The binder covers a surface of zebrafish WD repeat domain-containing protein 83 (wdr83) that is made mostly of loops, where charged side chains lie among hydrophobic ones. The binder is a nanobody, with binding loops called CDR1, CDR2 and CDR3. Every structure here is predicted, and effects on binding are computed from those models rather than measured.

Target sequence: MAFPQPRPQAPQLPQHLWRTVDCQQGAVRAVRFNADGNYLLTCGSDKSLKLWSVSRGTLLKTYSGHGYEVLDADGSYDNSQLCSCSSDKTVILWDVASGQVTRKLRGHAGKVNCVQFNEEATVMLSGSIDGTVRCWDTRSRRMEPIQILDESQDGISSLKVSEHELLTGSVDGRVRRYDLRMGQLQVDYIGSPITCVCFSRDGQCTLSSSLDSTVRLLDKSTGEMLGEYSGHVNKGYKLDCCLTDKDTHVLSCSEDGHVYYWDLVEGSLTLKLPVGKAVVQSLSFHPTEPRLLTSMEGRVQVWGAEPEDAAENES

Starting nanobody: QVQLVETGGGLVQPGGSLRLSCTASGFTFSTYWMNWVRQAPGKGLEWLSGISYSGGSTSYADSVKGRFTISRDNAKNTLYLQMNSLQPDDTAVYFCARSELYGDSPLGYFDYWGQGTQVTVSS

The predicted pose of the binder on its target:
Amino acid sequence: MAFPQPRPQAPQLPQHLWRTVDCQQGAVRAVRFNADGNYLLTCGSDKSLKLWSVSRGTLLKTYSGHGYEVLDADGSYDNSQLCSCSSDKTVILWDVASGQVTRKLRGHAGKVNCVQFNEEATVMLSGSIDGTVRCWDTRSRRMEPIQILDESQDGISSLKVSEHELLTGSVDGRVRRYDLRMGQLQVDYIGSPITCVCFSRDGQCTLSSSLDSTVRLLDKSTGEMLGEYSGHVNKGYKLDCCLTDKDTHVLSCSEDGHVYYWDLVEGSLTLKLPVGKAVVQSLSFHPTEPRLLTSMEGRVQVWGAEPEDAAENES
Amino acid sequence: QVQLVETGGGLVQPGGSLRLSCTASGFTFSTYWMNWVRQAPGKGLEWLSGISYSGGSTSYADSVKGRFTISRDNAKNTLYLQMNSLQPDDTAVYFCARSELYGDSPLGYFDYWGQGTQVTVSS
């Protein structure tokens, strides 16, 4: 009676190499799109932070001021400011255009693993191996944090901010979600050191990666596990995970030189993207397009859903 | 210069207990994962236990789970292994080893080791 429905078109997944950038920063510890996806940030073990044009693959500016490796960075929504964090125990707020350090914030007792602006860029949040998350007012001349969150029993590996919520992942095997307006805290026990956390694009789920080589999707409101994704290798590195631009797939870096893609709903492996022969340490998915950044050693690659007609003759 | 020095080994009867210590110097102890590894006579290395920066996460090999307890005191730069219910097959040289979770060394790959301390379990 009813006709068979056409099979839904497969989501476009970034699997075609568009560009390779040799960053000349030593190891690239983190790669991040800016808020609009037109620029990318590279965090170097050589102590530098660099800003690049995604479309041209060209270096726009180098930010020098950290005393040790840069471990994470974020750009403000209006592209006027950057923040970065480092093994030197500091968080730096930068003016993008001038390249000047606006503030260098001290107080963490150990390496600072993660940093992000809130949506309005009025606050920076940083997470450290000292087990604290610190909130810094970007508009104030004060050099002290406006809030310190010390619930974690070990280091903070990852944090993400969405609206009034803060999501943190800790080496103590727990994912914590703070409601910063109401002062409420929800704790989800994973049982293995967390390496990365993020929100789903629709805000209804949380995703975590951990050192048991497993990525988990949880319902944000109930804490129930909705999906479990494995087959990759994550045993000793702070590897990134994420969701695609339309929440169709889960991605993870891997120590075997691949990025893994799983179908969000079915949990089946869709793609094992060969990036190289070393640890793929960081990834970032474009805010609105099927485009992926990967870092492996000192090299960043840009991946698209279609072969890039302008990308390249191999040189 | 990085140094790790194990103490507390010795001769113990089956069913007995020992507490090993590892004193660290030459690096910021609290910023590294620490591990215990042993080597029985004529055998390869066996990882036993690991502990995170402040002790919020610990892990154990199945062979020692429930009998051994890892801990650390960052104020004293000291790692501990409490060993209970010791049996003759626990006889080995015991090493402490440093690893870096989020650096160039994956968990289970150790960049610095102590000289080891002998534990002998016999009647």

Numbering is sequential along each chain, not an antibody scheme. Each step makes substitutions in the template, the best nanobody so far.

## Step 1: Positions 101 and 106

What follows from changing leucine 101 to isoleucine and proline 106 to tyrosine in CDR3?

Computed binding stays about level. The starting nanobody cannot be placed reliably on the target. Here Ile101 rests against target Tyr237 and binder Tyr106 finds no lasting partner, but the starting design remains the template.

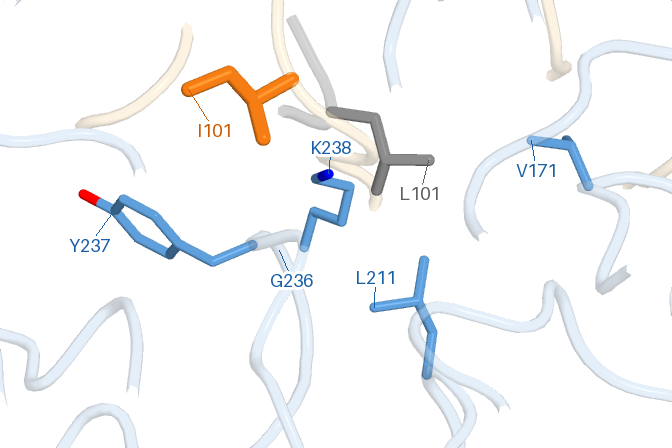
Leucine 101 to isoleucine, with the old side chain gray, the new one orange, and target residues, including Leu211 and Tyr237, blue. Only one of the repeated predictions is pictured each time, with dashes for its possible hydrogen bonds; the text follows the consensus of the predictions, so the two can differ.

## Step 2: Positions 53, 101 and 106

How does tyrosine 53 to threonine in CDR2 fare alongside leucine 101 to isoleucine and proline 106 to histidine?

The design ranks worse. Its placement is uncertain, like the template's, so contacts cannot explain why.

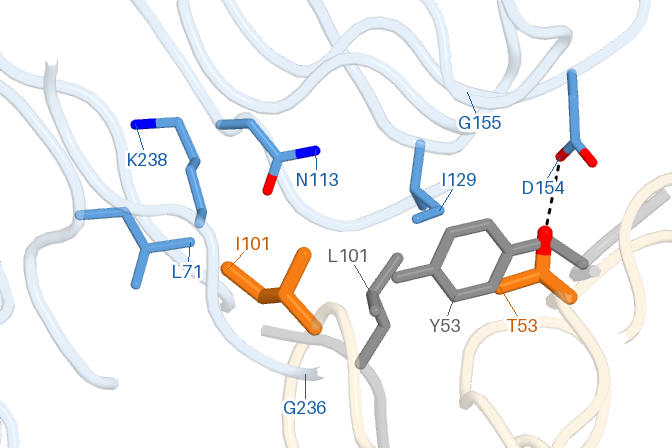
Tyrosine 53 to threonine and leucine 101 to isoleucine, with target Ile129, Asp154 and Lys238.

## Step 3: Positions 99, 101 and 106

What if serine 99 to aspartate accompanies leucine 101 to isoleucine and proline 106 to histidine?

Predicted affinity falls. These CDR3 substitutions again leave no dependable model of the interface to interpret.

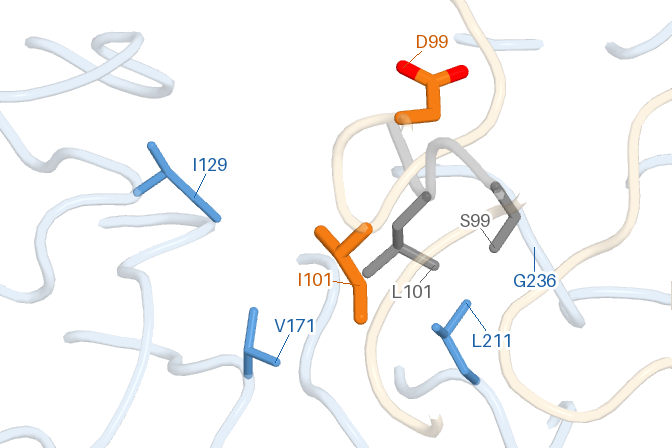
Serine 99 to aspartate and leucine 101 to isoleucine, with target Ile129, Val171 and Leu211.

## Step 4: Positions 31, 101 and 106

What comes of threonine 31 to glutamate in CDR1, with leucine 101 to tryptophan and proline 106 to histidine?

Computed binding goes up sharply, and this becomes the template. Glu31 forms a salt bridge with target Lys89 and lies against target Ile129. The broad ring of Trp101 meets target Ser157, Val171, Leu211, Gly236 and Lys238, while His106 only grazes target Lys235. Added packing and charge pairing plausibly settle the nanobody in place, though no substitution can be credited alone.

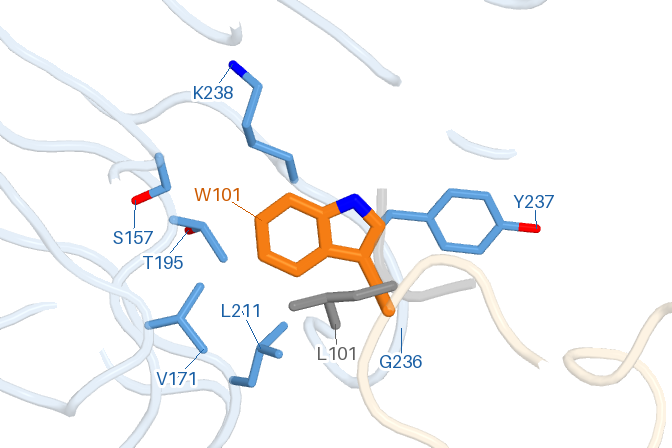
Leucine 101 to tryptophan, with target Ser157, Val171, Leu211, Gly236 and Lys238.

## Step 5: Positions 31 and 100

What is the effect of glutamate 31 to threonine together with glutamate 100 to aspartate in CDR3?

The pair is predicted to weaken binding. Thr31 keeps target Ile129 but loses the bridge to Lys89, while the shorter Asp100 still pairs with target Lys111. Binder Ser57 loses its hydrogen bond to the target's Val171 backbone, and binder Tyr102 replaces Trp101 against target Gly236 and Lys238. Any of these shifts could contribute.

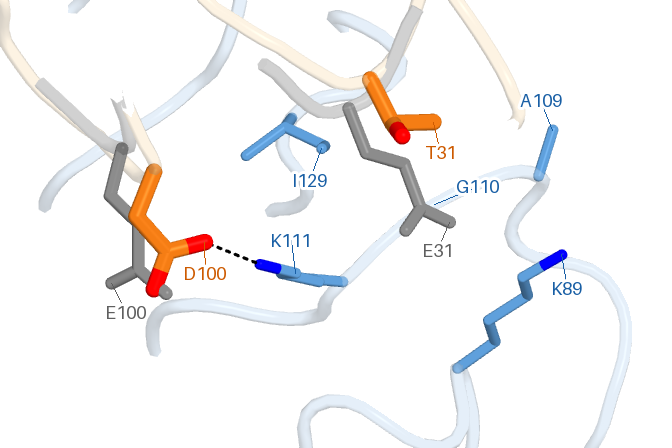
Glutamate 31 to threonine and glutamate 100 to aspartate, with target Lys89, Lys111 and Ile129.

## Step 6: Positions 33, 52 and 100

How does the template respond to tryptophan 33 to tyrosine, serine 52 to arginine and glutamate 100 to aspartate, one in each loop?

Predicted affinity falls steeply. In the template, Trp33 lies against target Val171 and Pro193, Ser52 hydrogen-bonds to target Asp154, and Glu100 pairs with target Lys111. The variant has no reliable placement. Arginine may be too bulky here despite its suitable charge, but its effect is not isolated.

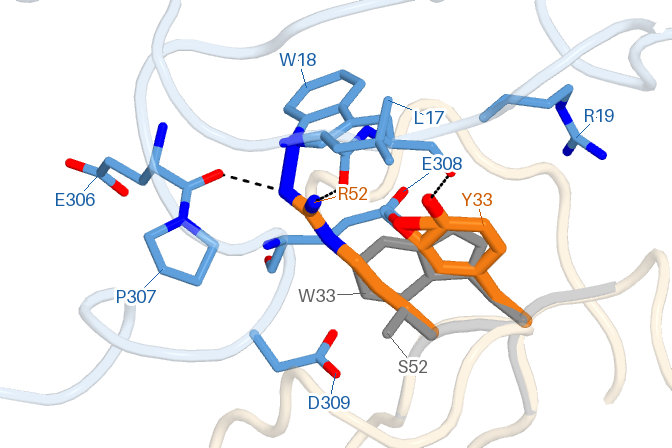
Serine 52 to arginine and tryptophan 33 to tyrosine, with the old binder overlaid on the new pose and target Trp18, Arg19 and Glu306 drawn.

## Step 7: Positions 33, 52, 101 and 109

What about tryptophan 33 to phenylalanine, serine 52 to alanine, tryptophan 101 to aspartate and, also in CDR3, tyrosine 109 to histidine?

This is a poorer predicted binder. Phe33 keeps target Val171 but loses Pro193, and Ala52 lacks the hydroxyl that bonds to target Asp154. Asp101 trades tryptophan's packing for glancing contacts. His109 hydrogen-bonds to target Tyr237, whereas tyrosine reaches target Glu255. Binder Glu100 also loses its salt bridge, and new contacts from binder Ser57 and Tyr102 apparently fail to compensate.

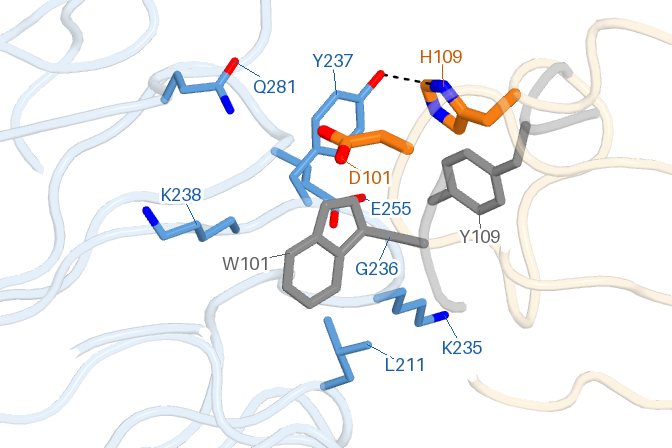
Tryptophan 101 to aspartate and tyrosine 109 to histidine, with target Tyr237, Lys238 and Glu255.

## Step 8: Position 31 and CDR2

What happens when glutamate 31 to threonine joins tyrosine 53 to serine, serine 54 to glycine, glycine 56 to serine and serine 57 to tyrosine?

The design ranks better and becomes the template. Thr31 gives up the salt bridge and nestles against target Ala109, Gly110, Ile129 and Asp130. Ser53 exchanges tyrosine's packing for a hydrogen bond to target Asp154, Ser56 adds a side-chain bond to it, and Gly54 keeps only its backbone bond. Tyr57 leans on target Pro193 instead of bonding to Val171. Small hydrogen-bond donors probably suit the target's carboxylate, although the gain belongs to the whole set.

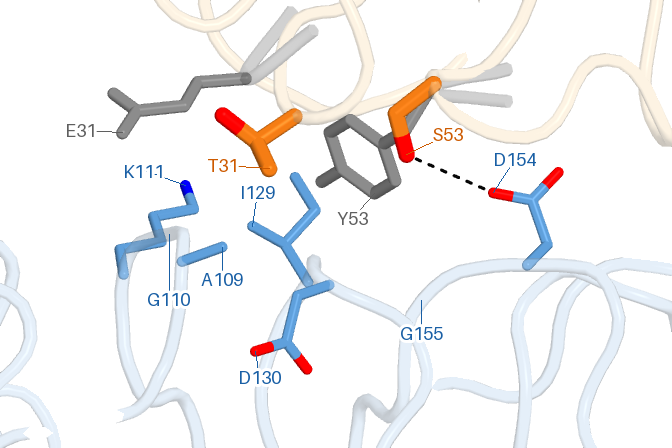
Glutamate 31 to threonine and tyrosine 53 to serine, with target Ala109, Ile129, Asp130 and Asp154.

## Step 9: Position 33

Does tryptophan 33 to alanine make a difference?

Predicted affinity is essentially unchanged, and the template keeps tryptophan. Alanine loses the ring's contact with target Val171, which suggests that this contact contributes little.

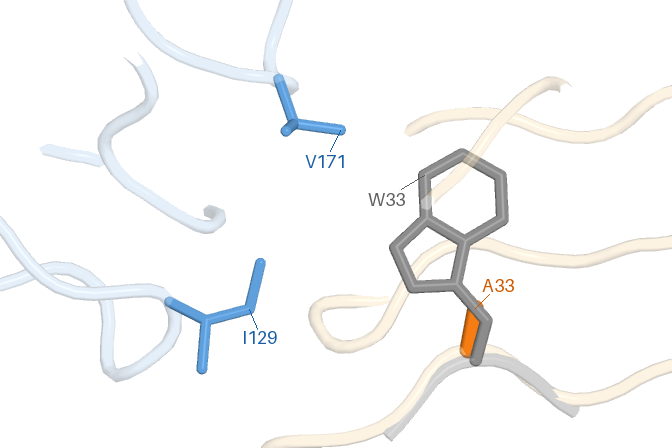
Tryptophan 33 to alanine, with target Ile129 and Val171.

## Step 10: Positions 31 and 55

Where do threonine 31 to phenylalanine and glycine 55 to histidine lead?

Computed binding goes down markedly. Phe31 retains most of threonine's neighbours but loses target Gly110. His55 merely brushes target Asp154, without glycine's backbone hydrogen bond, and binder Glu100 comes near the like-charged target Glu69. CDR2 may need glycine's flexibility, though either enlargement could be responsible.

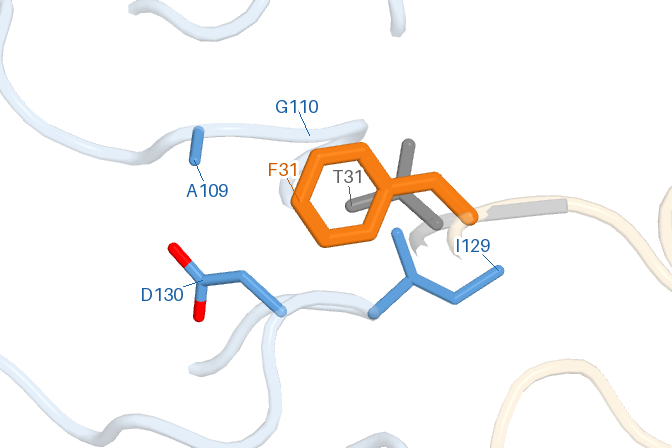
Threonine 31 to phenylalanine, with target Ala109, Gly110, Ile129 and Asp130.

## Step 11: Position 101

What does tryptophan 101 to isoleucine do on its own?

It ranks slightly worse. Tryptophan rests against target Val171 and Lys238, whereas the smaller isoleucine just skims target Gly236. The lost packing seems to carry a modest cost.

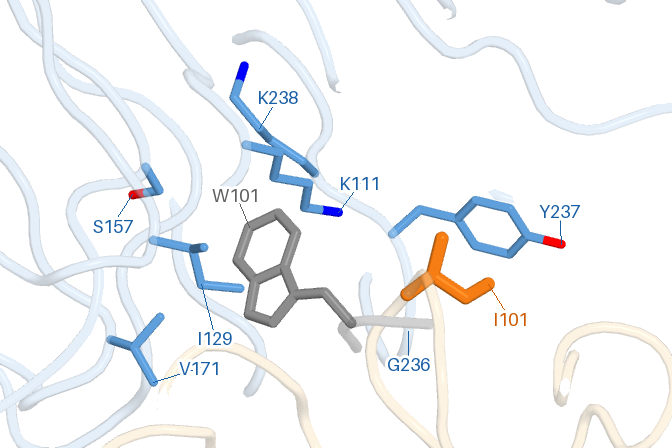
Tryptophan 101 to isoleucine, with target Val171, Gly236 and Lys238.

## Step 12: Positions 107 and 112

How do leucine 107 to glutamate and tyrosine 112 to serine, both in CDR3, affect the design?

Computed binding holds roughly steady, and neither is kept. Position 107 loses a faint contact with target Tyr237, and position 112 has no lasting partner before or after. Both appear peripheral.

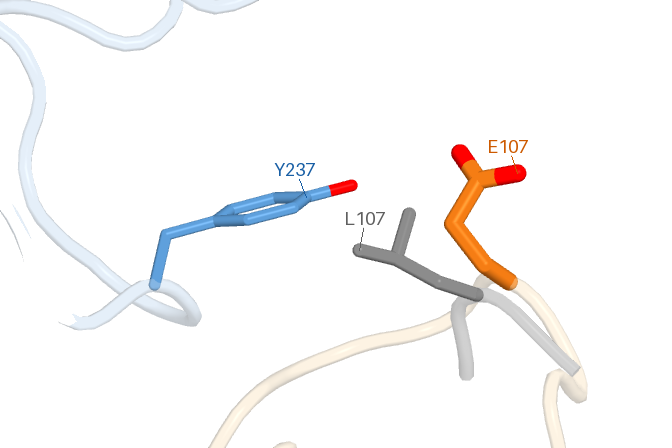
Leucine 107 to glutamate, with target Tyr237.

## Step 13: Positions 101 and 104

What results from tryptophan 101 to aspartate with aspartate 104 to glutamate in CDR3?

Predicted affinity rises, making this the template. Asp101 replaces packing against target Val171 and Lys238 with a salt bridge to Lys111, while Glu104 loses a marginal contact with target Lys235. The bridge is a plausible cause, though the substitutions are not tested separately. The same aspartate forms no bridge in step 7, so its value seems to depend on the surrounding sequence.

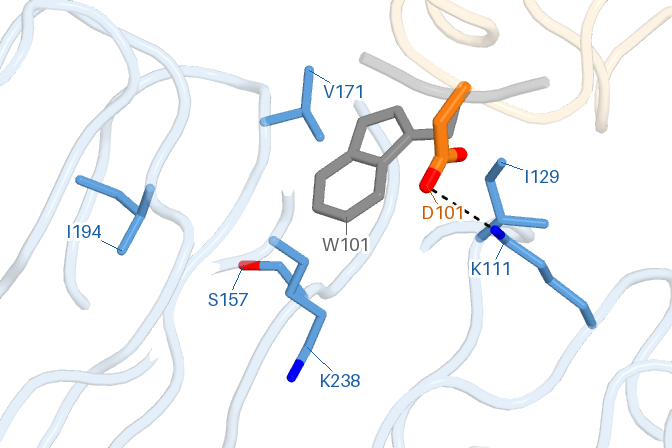
Tryptophan 101 to aspartate, with target Lys111, Val171 and Lys238.

## Step 14: Positions 56 and 102

How does the design fare with serine 56 to threonine and tyrosine 102 to glutamate?

It is a slightly poorer predicted binder. Thr56 preserves serine's bonds to target Asp154. Glu102 meets target Lys238 but gives up the ring's contacts with target Leu211, Gly236 and Tyr237, and binder Tyr109 no longer lies against Tyr237. Lost aromatic packing may outweigh new hydrogen bonds from binder Glu100 and Glu104.

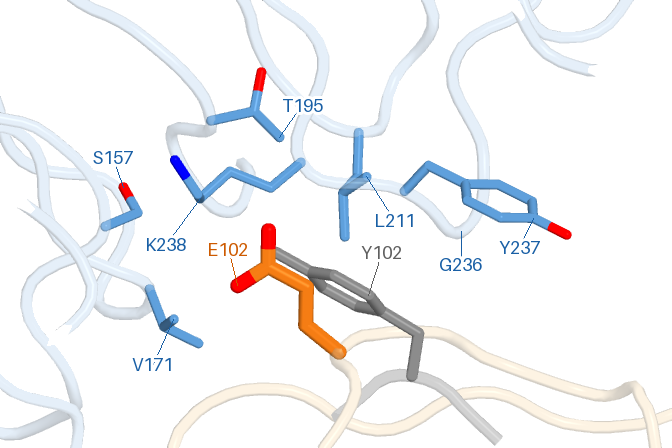
Tyrosine 102 to glutamate, with target Leu211, Gly236, Tyr237 and Lys238.

## What the predictions favor

The best design comes from step 13. It ranks far better than the start and has a confidently modelled interface.

Final nanobody: QVQLVETGGGLVQPGGSLRLSCTASGFTFSTYWMNWVRQAPGKGLEWLSGISSGGSYTSYADSVKGRFTISRDNAKNTLYLQMNSLQPDDTAVYFCARSEDYGESHLGYFDYWGQGTQVTVSS

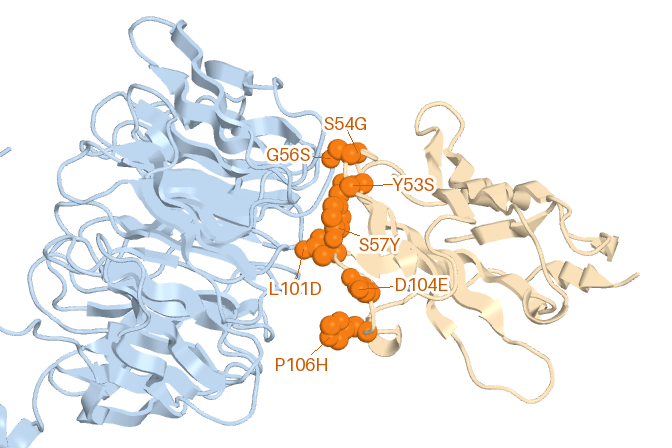
The whole final complex, with the target pale blue, the binder pale orange, and side chains that differ from the start as orange spheres.

The predictions favor serines and glycines at binder positions 52 to 56, surrounding target Asp154 with hydrogen bonds, and acidic side chains at 100 and 101, paired with target Lys111. Around these, compact Thr31 fits beside target Ile129, Tyr57 covers target Pro193, and Tyr102 and Tyr109 bring aromatic rings to target Tyr237.

Binder positions 33, 107 and 112 appear tolerant of change. Bulky residues at 31, 52 or 55, and replacements for the tyrosines at 102 or 109, are best avoided: each occurs only in poorer predicted binders, though always alongside other substitutions.